The target is the molybdopterin synthase sulfur carrier subunit from an Acidobacteriota bacterium.

Target sequence: MPVKVMIPSPLRPYAGKRDSAEFSARTVGEALGHLTTEFAELRKHLFTEDGKLRSFVNVYVNDEDIRYLAKENTPTKDGDTISIIPSIAGGASTGVVSGPGTGRSRRREESLFAACSCKSNWNLKE

Starting nanobody, numbered sequentially along its chain: DVQLQASGGGSVQAGGSLRLSCVASQNVSNFKTLGWYRQVPGSQRERVALIAKDFRDLAGSVEGRFTISRDNAKNSIYLQMNNLKPEDSAVYYCRAVLGGPYWGQGTQVTVSS

This is the structural model for those sequences.
């Protein structure tokens, strides 16, 4: 069984609208490398120009945060699941925004881009 | 240890709705991840919904139909399932992670065409 990479909904437009992809990989970094090779648009959303994971991108292997393991060198085996979890600053955790009943699905897309404002660090790190 | 009690399953017609509940034996804010998985006999469990810190997500197959939520005061998580389809029939398990994974006992959902 390959390693399965779960793609979060904000990133699925850059991954052919898929919610997952499977790769043969021995480490988390290798699996993410295969993912960004198959879906080149994902690379800039996951990695800095230096090739490091962006600080607002959390990666879990079988629900263990790789920051507490060997980071990108964390070993993987067949059947493992890798989850890509973007950090969302602000309003998602407490229900501050009225739920999905607002009728504005464009708001969710705007929140995706606004939540990714951390990747535009120079403008929003105030 | 952590105990999870799942409930709310049942039989419904296609297009119907159900709400699953999972009560934890401790504060659900303590867990690193919370989620719902489902399994049909002979298959692996598949993740349907996730809460990780402030992030919530749904599998593509249920996006727009299901909603995951958390009520810290009741130590509970919920899965609201709308517009159910026969392919949603499965045993649904809640899962919580704190150091290691903990699973609820499962609750059956059956959707008739």
């Amino acid at each position: 069984m390959p390693v399965k990479v779960m793609i979060p909904s904000p990133l699925r437009p850059y991954a052919g609208k898929r919610d997952s992809a499977e790769f043969s990989a021995r480490t988390v970094g290798e699996a993410l490398g295969h993912l960004t090779t198959e879906f080149a648009e994902l690379r800039k959303h996951l990695f800095t120009e230096d090739g490091k994971l962006r600080s607002f991108v959390n990666v879990y292997v079988n629900d263990e945060d790789i920051r507490y393991l060997a980071k990108e060198n964390t070993p993987t085996k067949d059947g493992d699941t890798i989850s890509i979890i973007p950090s969302i600053a602000g309003g998602a955790s407490t229900g501050v925004v009225s739920g999905p009943g607002t009728g504005r699905s464009r708001r969710r897309e705007e929140s995706l881009f606004a939540a990714c404002s951390c990747k535009s660090n120079w403008n929003l790190k105030e | 240890d952590v105990q999870l009690q799942a409930s709310g399953g049942g039989s419904v017609q296609a297009g119907g709705s159900l709400r699953l509940s999972c009560v934890a034996s401790q504060n659900v804010s303590n867990f690193k991840t919370l989620g719902w998985y489902r399994q049909v006999p002979g298959s692996q469990r598949e993740r349907v919904a996730l809460i990780a810190k402030d992030f919530r997500d749904l599998a593509g197959s249920v996006e727009g139909r299901f909603t995951i939520s958390r009520d810290n005061a009741k130590n509970s998580i919920y899965l609201q399932m709308n517009n159910l389809k026969p392919e949603d029939s499965a045993v649904y398990y809640c899962r919580a992670v704190l150091g290691g994974p903990y699973w609820g006992q499962g609750t059956q959902v059956t959707v008739s065409s």

None of these binders has been made or assayed, so all structures and outcomes are computed predictions.

## Step 1: K32S

The nanobody's Lys32, in CDR1, has no persistent contact with the target. Replacing it with serine leaves the predicted stability of the complex about the same, and the starting design remains the current lead. Ser32 only grazes the target's Tyr60 and Asp63, probably too lightly to matter.

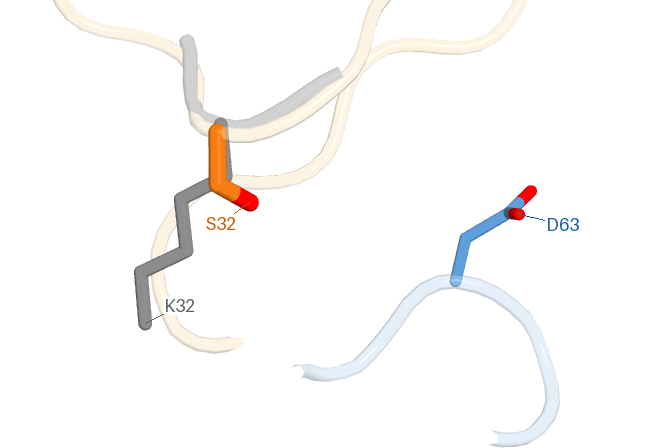
K32S, with the old side chain in gray, the new one in orange and the target's Asp63 in blue. Only one of the repeated predictions is pictured each time, with dashes for its possible hydrogen bonds; some don't hold up in repeat predictions, and the text doesn't count them.

## Step 2: A52V

In CDR2, Ala52 rests against the target's Ile85. Mutation to valine is predicted to stabilize the complex, and this variant becomes the current lead. Val52 keeps the contact, while the pose shifts and the binder's Thr33 loses its packing against target Tyr60. The larger, branched side chain may fit the hydrophobic isoleucine more closely.

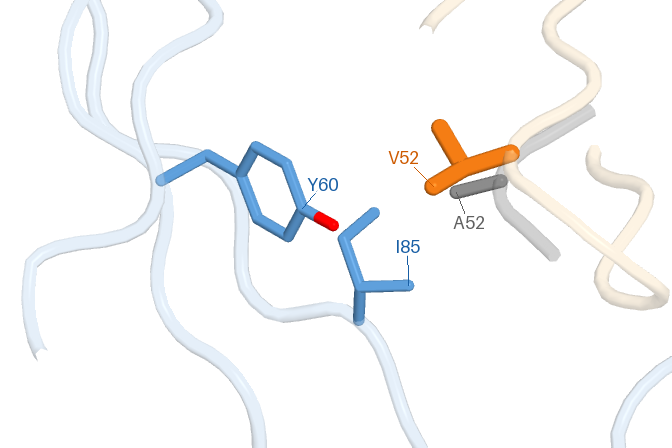
A52V with the target's Tyr60 and Ile85.

## Step 3: F55S

Serine replaces Phe55, a CDR2 residue lying against the target's Pro8, Ile85 and Pro86. The predicted result is a strongly destabilized complex. No reliable pose emerges, plausibly because a small polar group cannot cover this nonpolar patch.

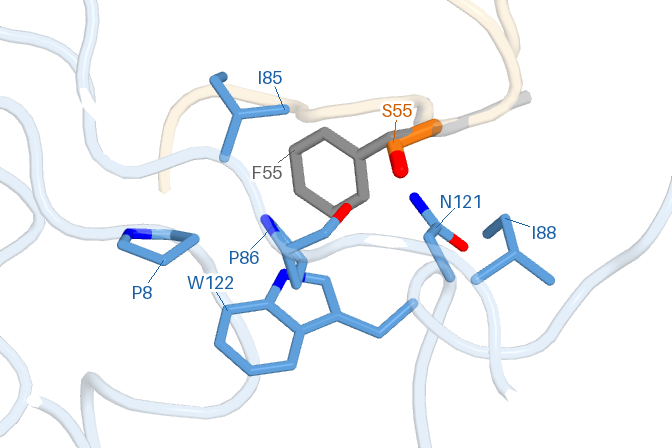
F55S laid onto the earlier pose, with target residues including Pro8, Ile85 and Pro86.

## Step 4: D57Q

Asp57 of CDR2 packs against the target's Pro8 and Ser9, hydrogen-bonds to that serine's backbone and side chain, and forms a salt bridge with target Arg12. Glutamine here is predicted to destabilize the complex greatly. The variant cannot be placed with confidence; a longer, neutral side chain would forfeit the charge pairing and probably misalign the hydrogen bonds.

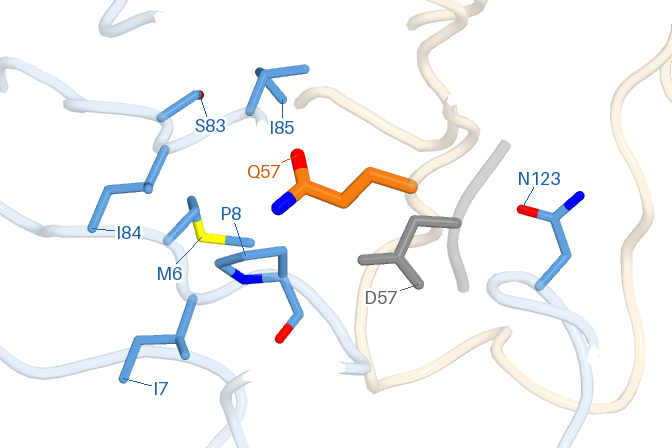
D57Q with target residues including Met6, Ile7 and Pro8.

## Step 5: V97R

Val97 in CDR3, which sits against the target's Asp63, becomes arginine. Strong destabilization of the complex is predicted. Arg97 contacts target Asp63 and Glu64, hydrogen-bonding to the backbone of the first and forming a salt bridge with the second. However, the pose shifts and the binder's Lys32 loses the bridge to Glu64 that it makes in the current lead, so the new pairing may merely displace an existing one.

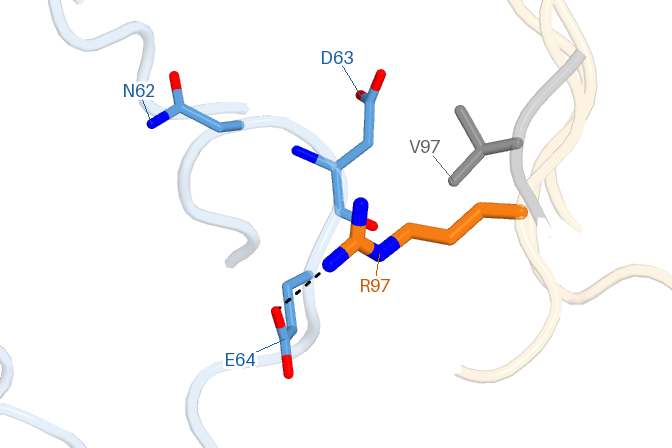
V97R with the target's Asn62, Asp63 and Glu64.

## Step 6: T33H

Thr33 in CDR1 now only brushes the target's Asp63. Histidine in its place is predicted to stabilize the complex and is carried forward. In a shifted pose, His33 packs against both Tyr60 and Asp63 of the target, although the salt bridge from binder Lys32 to target Glu64 is lost. A flat, polar ring seems well suited to an aromatic neighbor beside an acidic one.

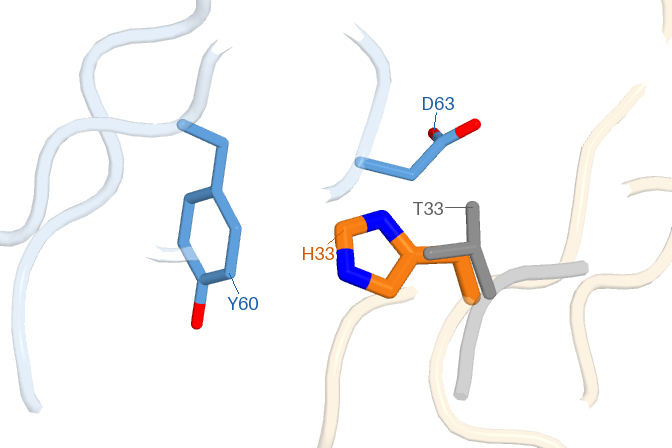
T33H with the target's Tyr60 and Asp63.

## Step 7: H33T and L34M

Two CDR1 residues change together: His33, which contacts target Tyr60 and Asp63, reverts to threonine, and Leu34, which has no lasting target contact, becomes methionine. The pair is predicted to destabilize the complex substantially. The pose moves, with Thr33 lying against Tyr60 and hydrogen-bonding to Asp63, while Met34 stays off the interface. These contacts do not explain the loss, and this step cannot separate the two mutations.

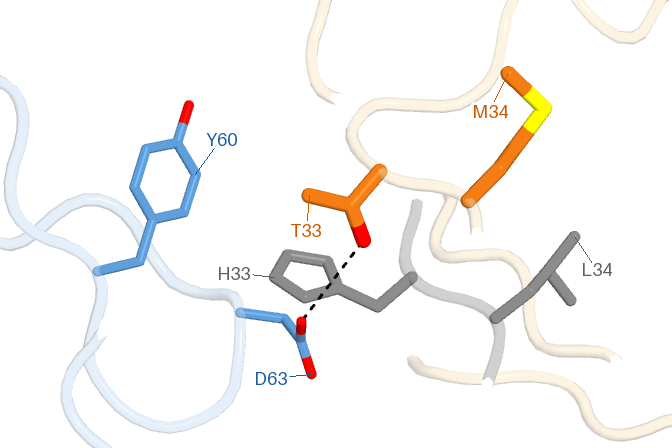
H33T and L34M with the target's Tyr60 and Asp63.

## Step 8: A59R and R95W

Arginine replaces Ala59 of CDR2, which lightly touches target Arg12 and Asp19, and tryptophan replaces Arg95 of CDR3, the salt-bridge partner of target Asp63. In the prediction, the complex is severely destabilized and has no dependable pose. Removing the bridge could be responsible, as could adding a positive charge near Arg12.

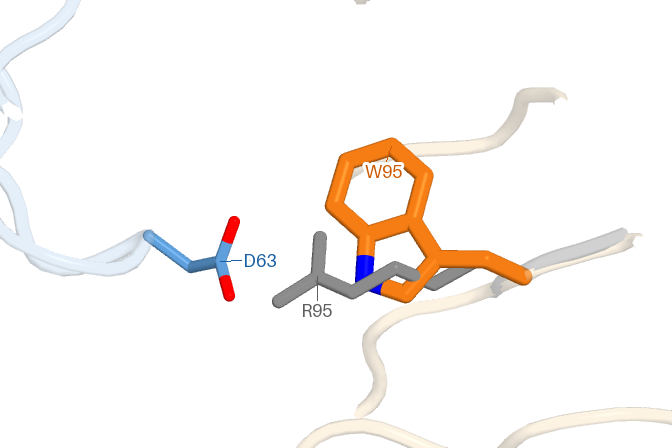
R95W laid onto the earlier pose, with the target's Asp63.

## Step 9: D54T

Asp54 in CDR2 leans on the target's Ile88. With threonine there, predicted stability is essentially unchanged, so the current lead stands. Thr54 scarcely reaches Ile88, and the binder's Phe55 loses its contact with that residue, while binder His33 gains a hydrogen bond to target Asp63. These changes may offset one another.

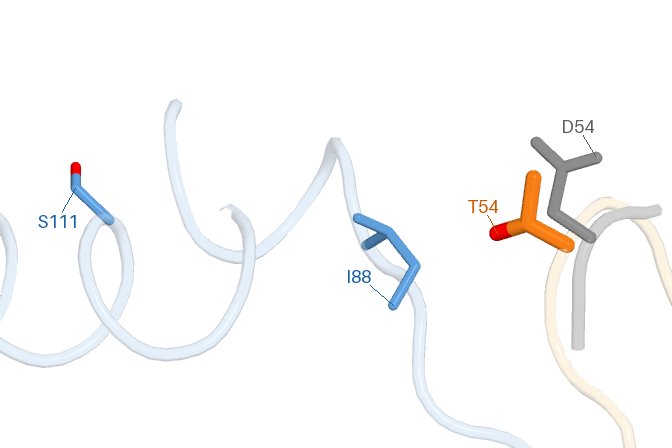
D54T with the target's Ile88 and Ser111.

## Step 10: V97P

The binder's Val97, still against target Asp63, is mutated to proline. This is predicted to destabilize the complex sharply, leaving no trustworthy pose. Proline restricts the backbone and lacks an amide hydrogen, so it may distort CDR3.

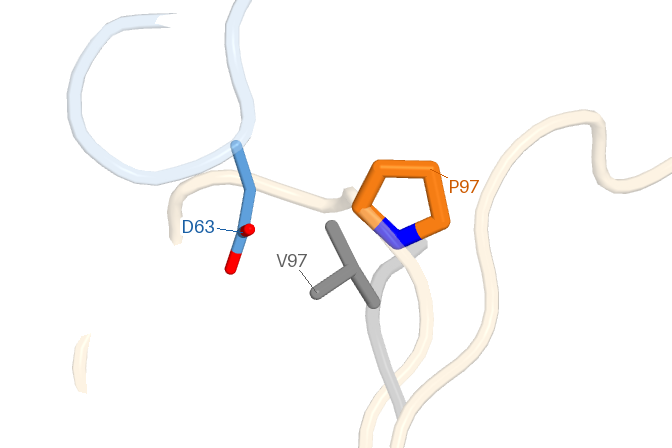
V97P with the target's Asp63.

## Step 11: F55V and R56K

In the current lead, Phe55 covers the target's Pro8, Pro10, Ile85, Pro86 and Ile88, while its CDR2 neighbor Arg56 just reaches target Ala114. Changing them to valine and lysine, respectively, brings a large predicted destabilization. The binding geometry becomes uncertain. Loss of the aromatic ring is the likelier cause, although neither mutation is tested alone.

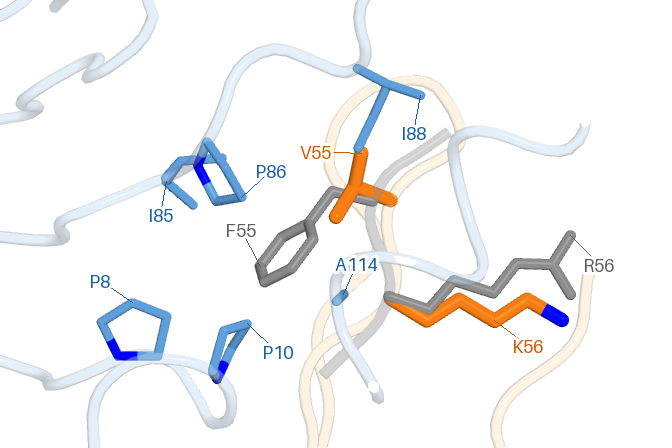
F55V and R56K laid onto the earlier pose, with target residues including Pro8, Ile85 and Ala114.

## Step 12: K32S

Serine again replaces the binder's Lys32, which has no steady partner on the target. This time the mutation is predicted to stabilize the complex, and it joins the current lead. Ser32 makes no lasting contact either, but binder Val52 now also packs against target Tyr60. The benefit appears indirect and may depend on Val52 or His33, both absent in step 1.

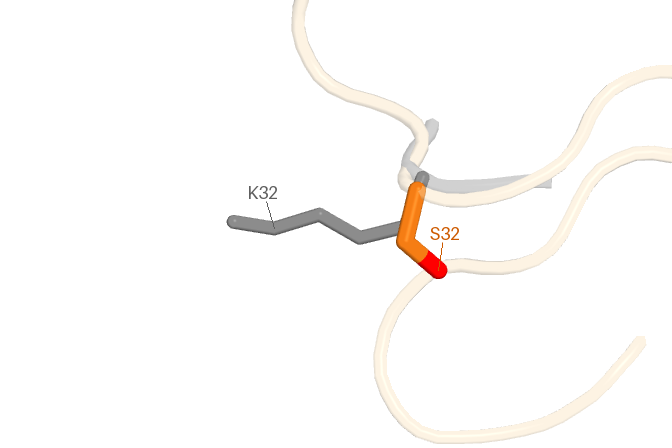
K32S, with no target residue near enough to be drawn.

## Step 13: H33T

The binder's His33, lying against target Tyr60 and Asp63, returns to threonine with no accompanying mutation. The complex is predicted to be strongly destabilized. Thr33 keeps only a glancing contact with Asp63, suggesting that it is too small to replace the ring.

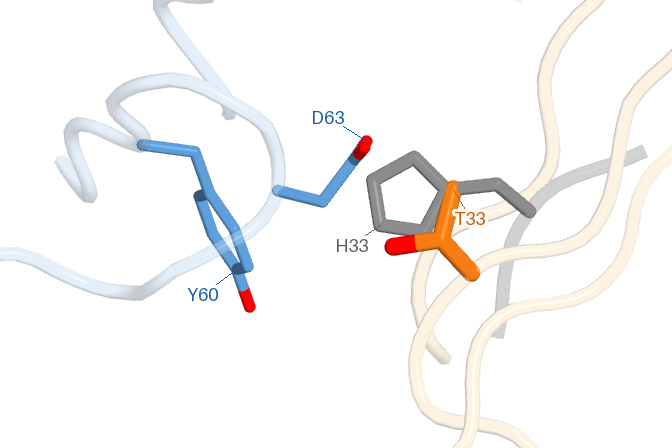
H33T with the target's Tyr60 and Asp63.

## Step 14: L50I and D54G

Within CDR2, Leu50 skims the target's Ile85 and Asp54 rests on its Ile88. Mutating them to isoleucine and glycine is predicted to stabilize the complex, and both changes are kept. Ile50 and Gly54 touch those same partners only faintly, so contacts do not account for the gain. Glycine may ease the loop's turn, or isoleucine may improve packing within the nanobody, but neither can be credited separately.

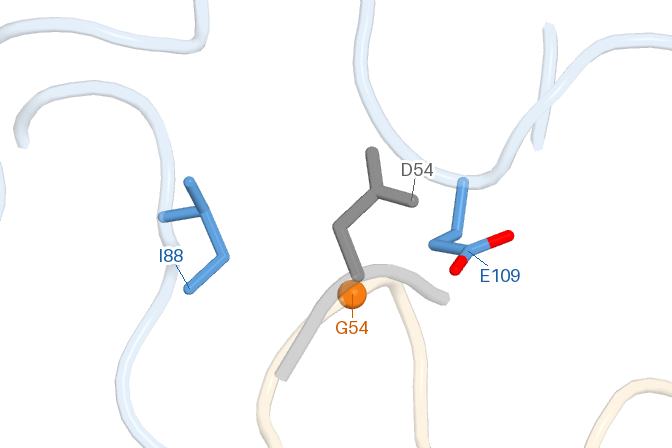
D54G, with the old binder laid onto the new pose beside the target's Ile88 and Glu109.

## Step 15: H33T

His33 of the updated lead, still contacting target Tyr60 and Asp63, is exchanged for threonine. The reversion is predicted to destabilize the complex. Thr33 again merely grazes Asp63, which supports the inference that the ring's broader contact matters.

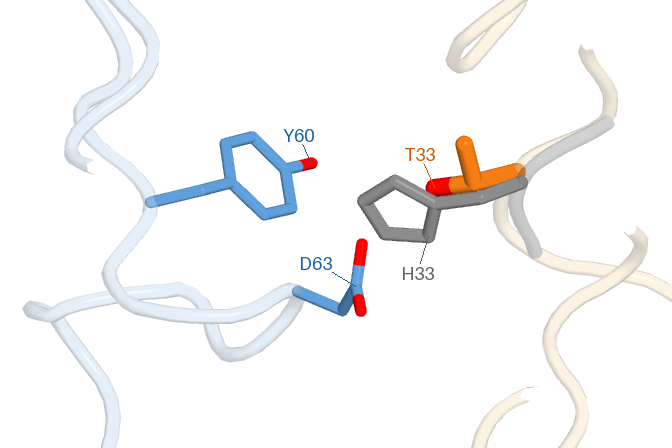
H33T beside the target's Tyr60 and Asp63.

## Step 16: F55M

Methionine replaces the binder's Phe55, which spans target Pro8, Pro10, Ile85, Pro86 and Ile88. A large destabilization of the complex is predicted. In a shifted pose, Met55 retains only Ile85 and Pro86 and adds target Trp122. The binder's Asp57 loses a hydrogen bond to target Ser9, while binder Glu63 gains one. Hydrophobicity alone seems insufficient without the ring's breadth and rigidity.

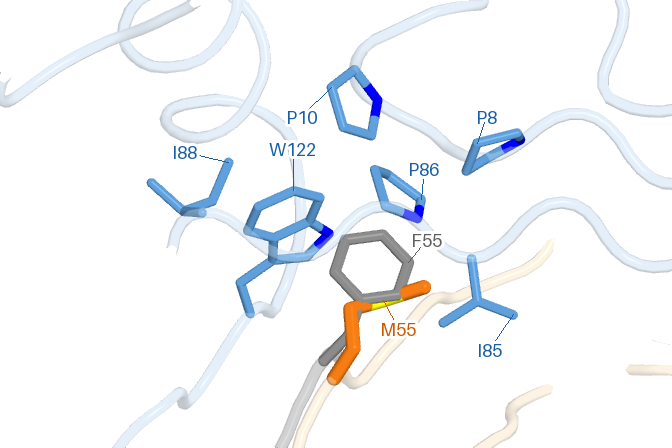
F55M with the target's Pro8, Pro10, Ile85, Pro86, Ile88 and Trp122.

## The resulting design

The best design is the lead from step 14, carrying K32S, T33H, L50I, A52V and D54G. It is predicted to form a far more stable complex than the starting nanobody, with a confidently modelled interface.

Final sequence: DVQLQASGGGSVQAGGSLRLSCVASQNVSNFSHLGWYRQVPGSQRERVAIIVKGFRDLAGSVEGRFTISRDNAKNSIYLQMNNLKPEDSAVYYCRAVLGGPYWGQGTQVTVSS

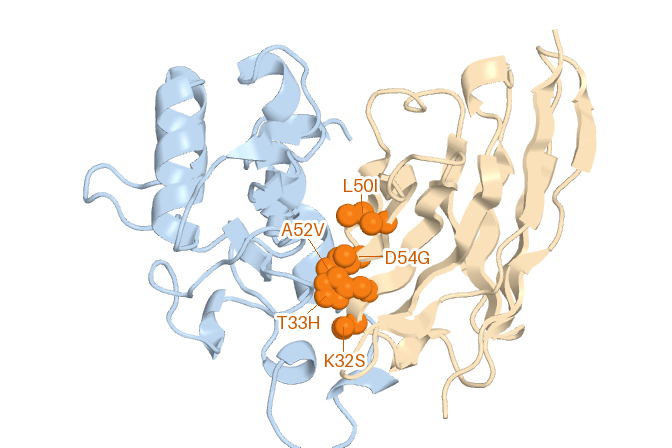
The whole final complex, with the target pale blue, the binder pale orange and side chains that differ from the start as orange spheres.

The predictions favor a binder with a broad aromatic side chain, Phe55, on the target's proline and isoleucine patch, and a short acidic one, Asp57, at target Ser9 and Arg12. They also favor a compact hydrophobic Val52 against target Ile85 and Tyr60, and the polar ring of His33 across target Tyr60 and Asp63. That aspartate further pairs with the binder's positive Arg95 and contacts its Val97.

Other modelled contacts persist without being probed by mutation. The binder's Arg47 meets target Met6 and Ser83, its Glu63 and Leu58 backbone engage target Arg12, and its Gly60 backbone bonds to target Asp19.

The predictions argue against smaller or more flexible residues at binder position 55, glutamine at 57, threonine at 33, and arginine or proline at 97. At the binder's periphery, they favor Ser32 in the later background, and Ile50 and Gly54 as a pair.